# Side-chain changes in a minibinder against a clathrin heavy chain linker protein

The starting design is a helical minibinder of 84 residues, modelled with its first two helices against a largely helical surface of the target, a clathrin heavy chain linker core motif domain-containing protein.

Target sequence: MVDVFTEYNLIQQCTSFLLDALKNNRPSEGPLQTRLLEMNLMHAPQVADAILGNQMFTHYDRAHIAQLCEKAGLLQRALEHYTDLYDIKRAVVHTHLLNPEWLVNFFGSLSVEDSLECLRAMYRLTSGRTCR

Starting design: SDDDDEEEEEREEKIFKFLVPLIVKIAKNHIKKGKVSKKELIRAVKDFLEENDIDEDIQEYIIDKVKEALDKVEEEDDEDDDNS

In silico complex, binder last:
């Protein structure tokens, strides 16, 4: 009989252990940092948000974690990690949950053209007709 | 003649209330960072508006607002480069 509460409890115990074991942010520990974040993004997003917000780790798989952040609804965390315009545009259209001032500062890290493309996506502006 | 006109006015209000101010803020931020020239920035905004079939009168309004904002940034930086 697999109990949802028992599984959740094991995840919390594993998280506590890994946070202590990985606290020195060693480059060789990147795969475990990725697993720790992955596990919490799937089961305890608030814990993952706290870990990411405190910038505890720097050696995990950022592209993978960014996608999990977006799936978990942590849009600011996803945008902090994404570098490809396709991923940025996909995430930014859901930014009704984000501070507009934060978005403008984030756009300042992009080219003008990329910022405007994000704006097109957010407000669903179209180039009009495909022909002509 | 009532509900359709209301819907179009709400769309235009959304454009002027959110899109125009955001474009102006983006332009100011980029020019302050020094990564793009004023001329390049205005061209990029023009191309964006044309690609999205924004009405020509609205395009002129947005471009004028961007130019005003960029000129104001130059005055704050103590630039003496106007051709008044």
């Amino acid at each position: 009989m697999v109990d949802v509460f028992t599984e959740y409890n094991l995840i919390q115990q594993c998280t506590s252990f890994l946070l202590d074991a990985l606290k020195n942010n060693r480059p060789s520990e990147g795969p475990l940092q990725t697993r720790l974040l992955e596990m919490n993004l799937m089961h305890a997003p608030q814990v993952a948000d706290a870990i990411l917000g405190n910038q505890m780790f720097t050696h995990y798989d950022r592209a993978h974690i960014a996608q999990l952040c977006e799936k978990a609804g942590l849009l600011q965390r996803a945008l902090e990690h994404y570098t490809d315009l396709y991923d940025i545009k996909r995430a930014v259209v859901h930014t009704h949950l984000l501070n507009p001032e934060w978005l403008v500062n984030f756009f300042g890290s992009l080219s003008v053209e990329d910022s405007l493309e994000c704006l097109r996506a957010m407000y669903r502006l179209t180039s009009g007709r495909t022909c002509r | 003649s009532d509900d359709d006109d209301e819907e179009e006015e709400e769309r235009e209000e959304k454009i002027f209330k959110f899109l125009v101010p955001l474009i102006v803020k983006i332009a100011k931020n980029h020019i302050k960072k020094g990564k793009v020239s004023k001329k390049e920035l205005i061209r990029a905004v023009k191309d964006f508006l044309e690609e999205n079939d924004i009405d020509e009168d609205i395009q002129e309004y947005i471009i004028d607002k961007v130019k005003e904002a960029l000129d104001k940034v130059e005055e704050e930086d103590d630039e003496d480069d106007d051709n008044s």

Along binder helix 1, F18, L19 and L22 cover a patch formed by target L119, Y123 and L125, while K25, I26, N29, H30 and K33 follow the target from V104 to S115. Loop residue V36 joins L41 and A44 of helix 2 around target V112. Further along helix 2, F48, E51 and N52 gather around target R120.

All structures and effects on binding described here are computed predictions, not laboratory measurements. Residues numbered up to 84 are the binder's, and those from 95 upward are the target's. Each variant is made from, and compared with, the current lead, the best design so far.

## K25L and N29W

In helix 1, K25 rests on target V104, and N29 hydrogen-bonds to that residue's backbone. K25L and N29W, applied to the starting design, yield a looser predicted binder. The variant cannot be placed reliably on the target, so the lost hydrogen bond and the bulk of tryptophan are only possible causes.

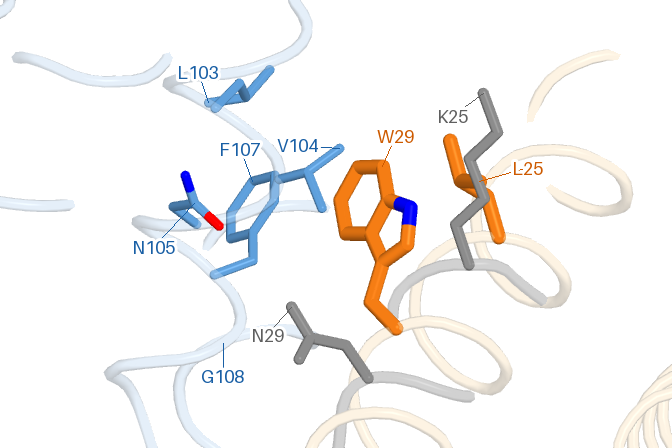
N29W and K25L near target V104, N105 and G108, with old side chains in gray, new ones in orange and target residues in blue. Each close-up shows one of several predicted models, with close polar atoms joined by dashes; only those that persist from model to model count as bonds in the text.

## L19I, N52I and K67R

L19 touches target L119 and L125, N52 touches R120, L125 and T126, and K67 in helix 3 has no stable partner. The thing to know about L19I, N52I and K67R is that together they weaken the modelled interaction. The binder shifts, with both isoleucines leaving L125 for Y123. Their β-branched shape may suit these helices poorly, though no single change can be blamed.

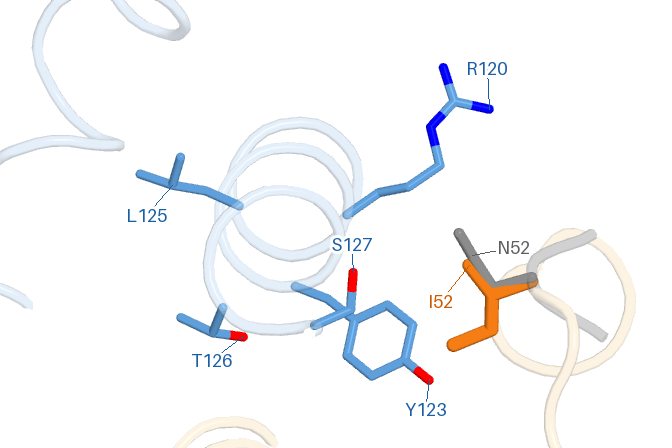
N52I beside target R120, Y123, L125 and T126.

## H30F and N52L

H30 hydrogen-bonds to target S115 and the F107 backbone and lies against S111 and V112, while N52 meets R120, L125 and T126. If H30F and N52L are engineered into this binder, the target is predicted to find it a tighter partner. This variant becomes the current lead.

F30 spreads across G108, L110, S111, V112 and S115, and L52 settles on R120 and Y123. The binder shifts, bringing I15 and L19 onto Y123 and F48 onto L119. Broader nonpolar contact plausibly outweighs the lost hydrogen bonds.

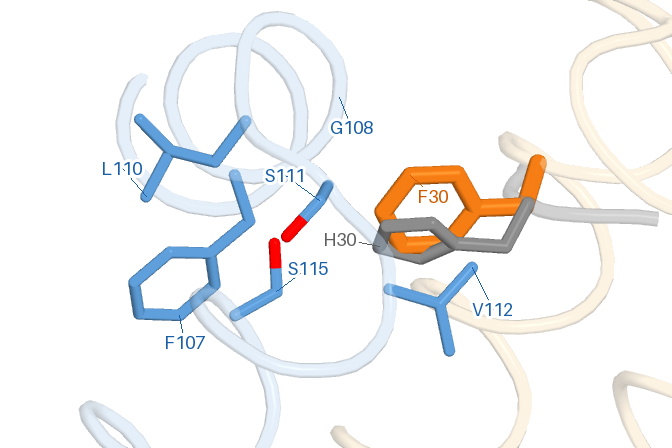
H30F among target G108, L110, S111, V112 and S115.

## I26K and F48V

I26 sits on target F107, and F48 spans L116, L119 and R120. Predicted affinity after I26K and F48V: sharply reduced. No dependable bound arrangement emerges. Placing a charge against an aromatic ring and shrinking a large hydrophobic side chain could each undermine the centre of the interface.

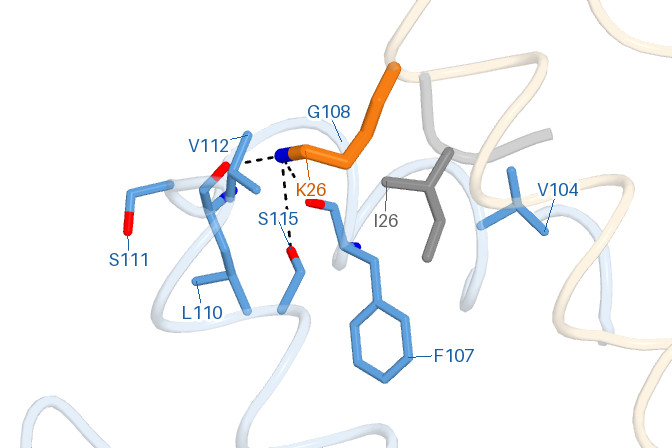
I26K near target V104, F107 and S115.

## F30W and K35F

F30 covers the target around S111 and V112, and loop residue K35 hydrogen-bonds to the backbone of G108 and L110. F30W and K35F, applied to the current lead, yield a far looser binder in the prediction. The new contacts are too uncertain to describe. Tryptophan may be too large here, and a phenylalanine side chain cannot replace lysine's hydrogen bonds.

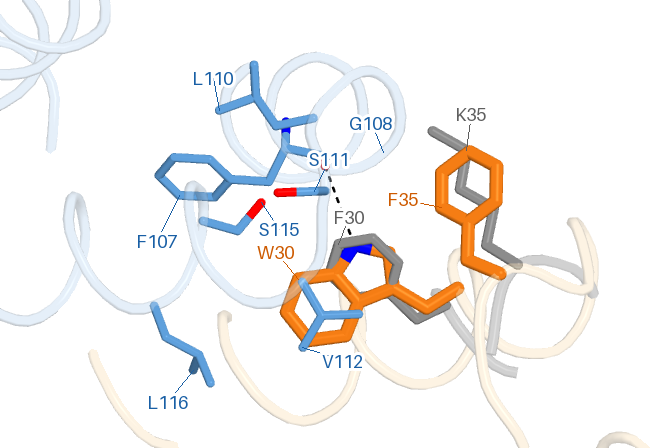
F30W and K35F beside target G108, L110, S111 and V112.

## I15K and E51G

I15 leans on target Y123, while E51 forms a salt bridge with R120 and a backbone hydrogen bond to R124. The point about I15K with E51G is that it weakens the predicted interaction. K15 finds no lasting partner, and G51 only grazes the two arginines. These losses probably contribute, as may glycine's tendency to destabilize helices.

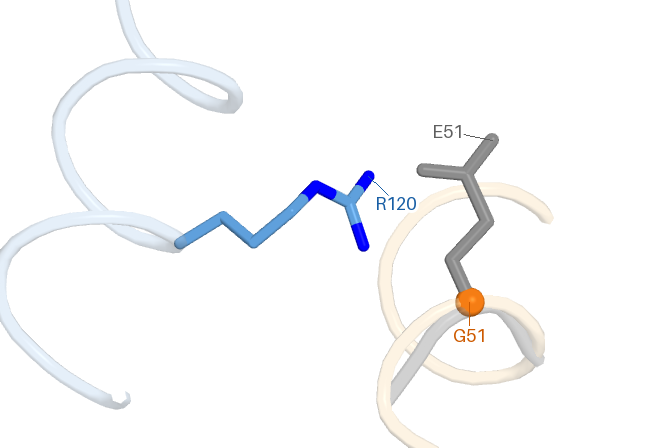
E51G opposite target R120.

## D3N and F30M

D3, near the binder's N terminus, has no stable target contact, whereas F30 touches G108, L110, S111, V112 and S115. With D3N and F30M built in, the target is expected to find the binder a looser partner. M30 retains only V112, which suggests that a flexible chain cannot cover this surface as a flat ring does.

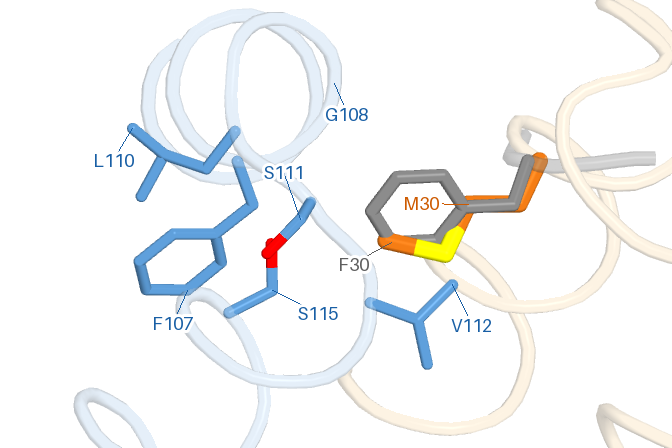
F30M near target G108, S111, V112 and S115.

## I23L, I26T and D57N

I23 contacts target L119, I26 contacts F107, and D57 in helix 3 makes no consistent contact. Computed affinity after I23L, I26T and D57N: improved. All three are carried forward.

T26 stays on F107, L23 lightly brushes L116 and L119, and E51 adds packing against R120, while F30 loses L110. These small differences do not clearly explain the gain, but they show that a small, uncharged polar residue can face F107.

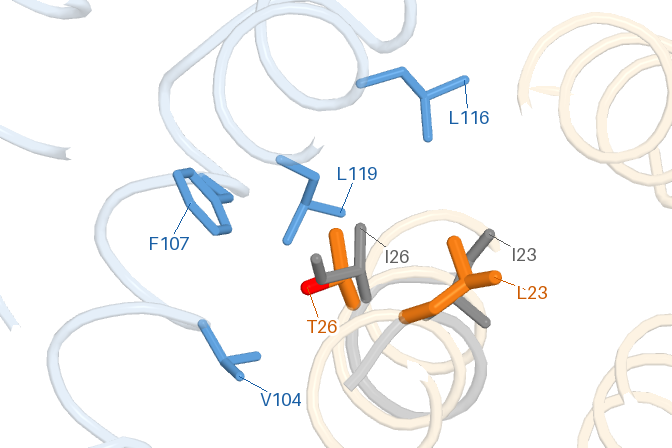
I26T and I23L with target F107, L116 and L119.

## E10D and E51D

E10 forms a salt bridge with target R129, and E51 both pairs with and lies against R120. E10D and E51D, applied together, yield a binder predicted to be about equivalent to the current lead, which stays in place. D10 loses its bridge, while D51 keeps R120 and makes a backbone hydrogen bond to R124. The E10 bridge seems dispensable, unless the two changes offset each other.

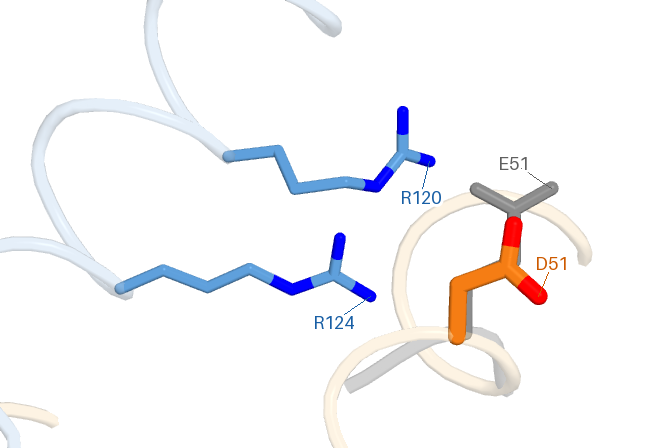
E51D beside target R120 and R124.

## K35A and L41V

K35 reaches the target backbone at G108 and L110, and L41 in helix 2 just brushes V112. What matters about K35A and L41V is that they weaken the modelled interaction. Neither new residue holds a target contact. K33 gains a hydrogen bond to G108 and F30 regains L110, apparently without making up for the loss, in which the K35 bonds are the likelier factor.

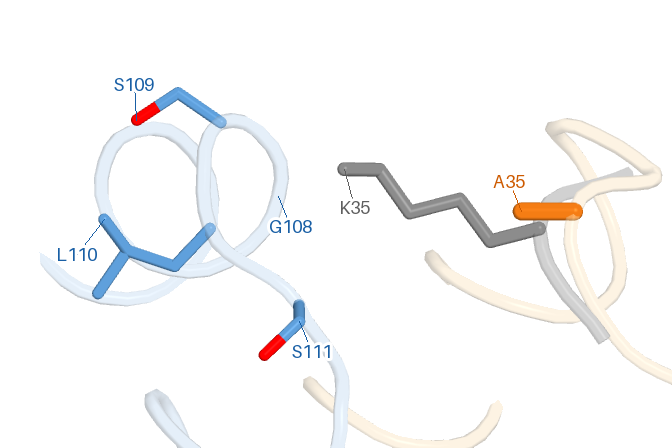
K35A next to target G108, S109, L110 and S111.

## I15A and F18R

In helix 1, I15 touches target Y123, and F18 lies on M122 and Y123. If I15A and F18R are introduced, the target is predicted to find the binder a tighter partner. Both enter the current lead.

A15 nestles against Y123, T126 and S127, while R18 only skims H96 and T126. Elsewhere, R11 gains a hydrogen bond to the S127 backbone, and D53 a salt bridge with R129. The smaller alanine may let the helix approach more closely, although its effect cannot be separated from that of R18.

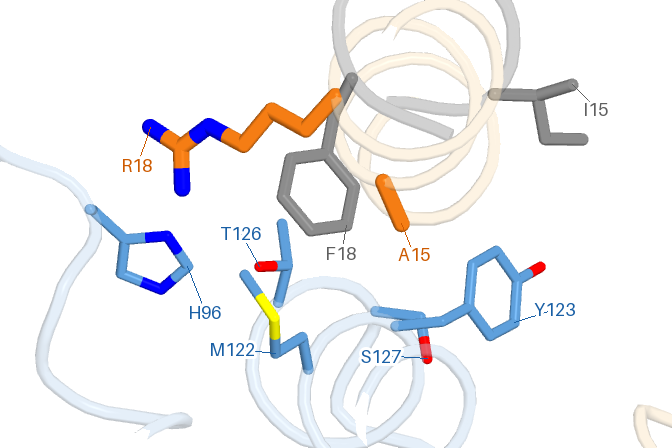
F18R and I15A with target H96, M122, Y123, T126 and S127.

## F48Y and I54V

F48 lies across target L116, L119 and R120, and loop residue I54 meets Y123. Expected affinity after F48Y and I54V: greatly reduced. Y48 keeps the same neighbours, but V54 scarcely reaches Y123, and the contacts of K14 with T126, L23 with L119 and E51 with R124 disappear. A hydroxyl may be costly to bury at this largely nonpolar site, and the shorter valine may add to the loss.

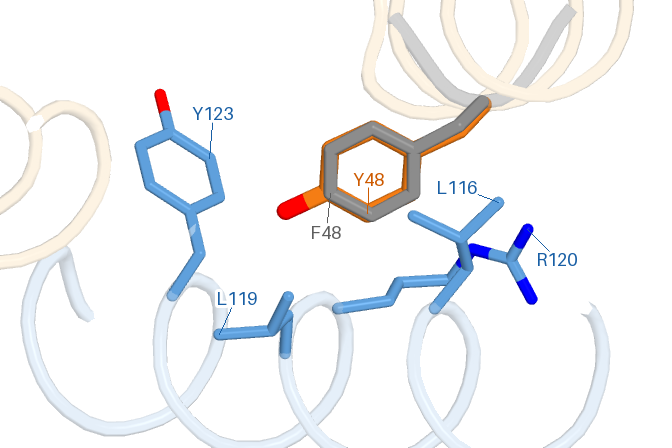
F48Y among target L116, L119, R120 and Y123.

## R11Y, L22V and K33Y

R11 hydrogen-bonds to the target backbone at S127, L22 contacts L103 and L119, and K33 grazes N105, G108 and S109. R11Y, L22V and K33Y, applied together, yield a much looser predicted binder. Y11 lacks the hydrogen bond, V22 trades L103 for F107, and Y33 has no stable partner. The damage may accumulate along helix 1, with each change's share unknown.

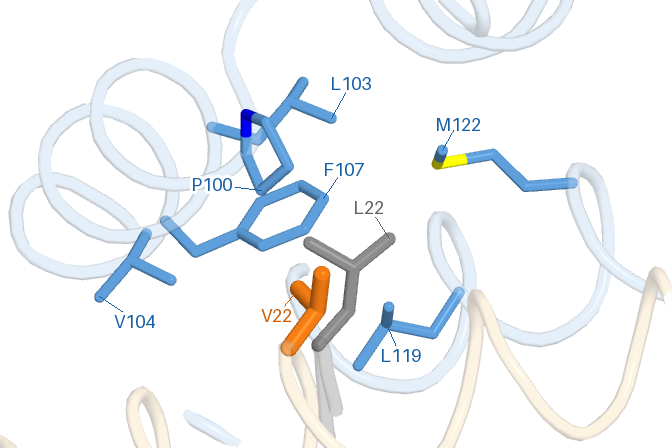
L22V near target L103, F107 and L119.

## E8D and F48Y

E8 forms a salt bridge with target R129, and F48 rests on L116, L119 and R120. The thing to know about E8D with F48Y is that it greatly weakens the computed interaction. D8 loses the bridge, and Y48 leaves L119 and R120 for E113 and E117, hydrogen-bonding to the E113 backbone. Both variants carrying Y48 fare very poorly, which suggests that the hydroxyl is unwelcome, though neither tests it alone.

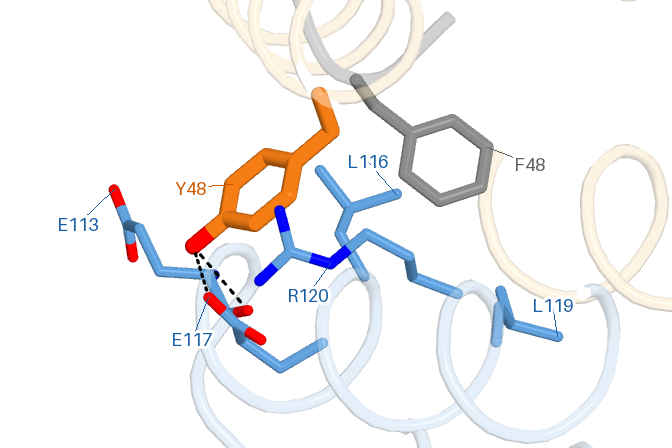
F48Y with target E113, L116, E117, L119 and R120.

## F16L and N29I

F16 makes only glancing contact with target Y123, as N29 now does with V104, N105 and G108. Once F16L and N29I are engineered in, the target is expected to find the binder a tighter partner. The variant becomes the current lead.

L16 packs against Y123, I29 packs against V104 and N105, and F30 picks up G108. Aliphatic side chains of moderate size appear to turn two marginal positions into useful ones.

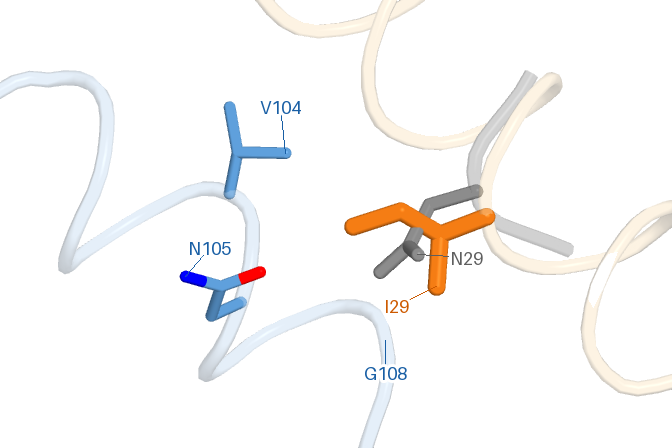
N29I beside target V104, N105 and G108.

## E8N and A15P

E8 pairs with target R129, and A15 fits against Y123, T126 and S127. Modelled affinity after E8N and A15P: reduced. The neutral N8 gives up the salt bridge. P15 keeps alanine's contacts, but K14 loses T126, perhaps because proline, which lacks a backbone amide hydrogen, distorts the helix.

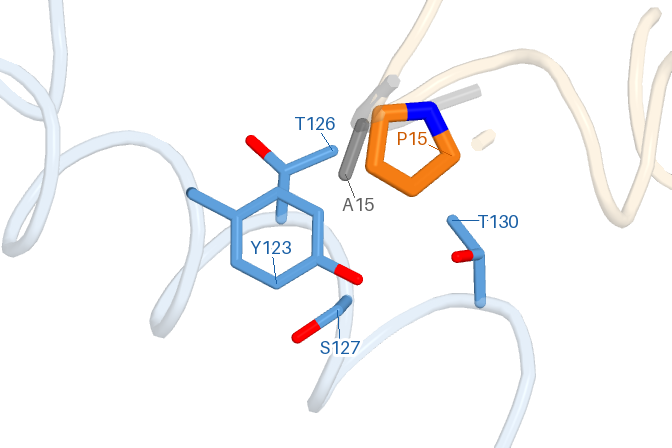
A15P near target Y123, T126 and S127.

## R18Y and E51L

In the current lead, R18 hydrogen-bonds to the side chain and backbone of target T95 and lies on H96, while E51 engages R120 and R124. R18Y and E51L, applied to this binder, yield a looser predicted partner. Y18 moves to M122, L51 touches R120 without a salt bridge, and K14 and I54 lose their contacts with T126 and Y123. Nonpolar packing seems a poor substitute for these polar links.

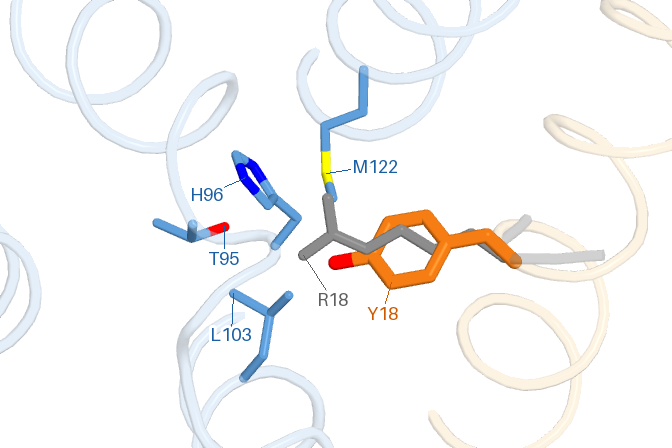
R18Y with target T95, H96 and M122.

## R18Y, K25N and E51D

R18 holds target T95 and H96, K25 bridges to E101 while touching V104, and E51 engages R120 and R124. The point about R18Y, K25N and E51D is that they weaken the predicted interaction. Y18 contacts H96 and M122 without bonding to T95, and N25 keeps V104 but loses E101. D51 preserves its contacts and appeared tolerable earlier, so positions 18 and 25 are the likelier causes.

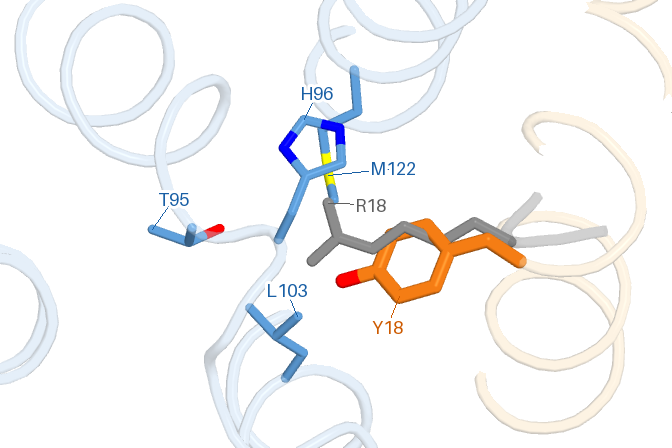
R18Y near target T95, H96, L103 and M122.

## The best design and what the target favors

The best design is the F16L and N29I variant, which also inherits H30F, N52L, I23L, I26T, D57N, I15A and F18R. It is predicted to bind far better than the starting design, and its interface is modelled with confidence.

Final design: SDDDDEEEEEREEKALKRLVPLLVKTAKIFIKKGKVSKKELIRAVKDFLEELDIDENIQEYIIDKVKEALDKVEEEDDEDDDNS

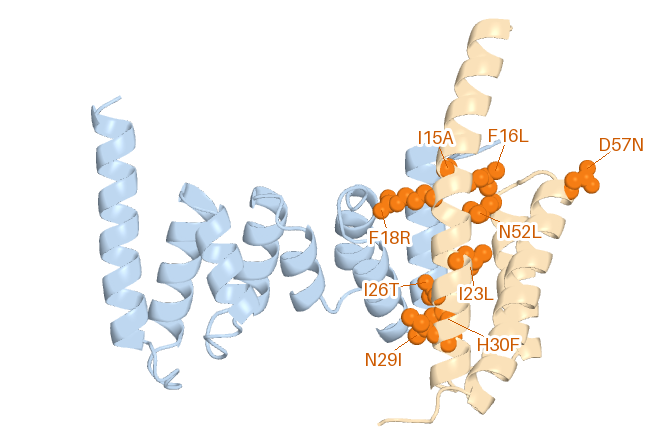
The whole final complex, with the target in pale blue, the binder in pale orange and side chains that differ from the start as orange spheres.

The predictions favor a largely nonpolar centre with two phenylalanines: F30 over target G108, S111, V112 and S115, and F48 over L116, L119 and R120. Binder leucines at 16, 19, 22, 23 and 52, together with I54, cover the region of target L119 and Y123. The preferred designs also have a small alanine at 15, an uncharged residue at 26 facing F107, and isoleucine at 29 against V104.

Around this centre, they favor polar side chains with matching partners. R11, R18 and K35 hydrogen-bond to the target backbone, and K25 pairs with E101. An acid at 51, apparently of either length, pairs with R120, while E8, E12 and D53 meet R129.

The predictions argue against tyrosine or valine at 48, tryptophan or methionine at 30, lysine at 15 or 26, proline at 15 and glycine at 51, and against giving up the hydrogen bonds of R18 and K35. Because every variant combines changes, each of these preferences is an inference, best supported where different variants agree, as at positions 18, 30 and 48.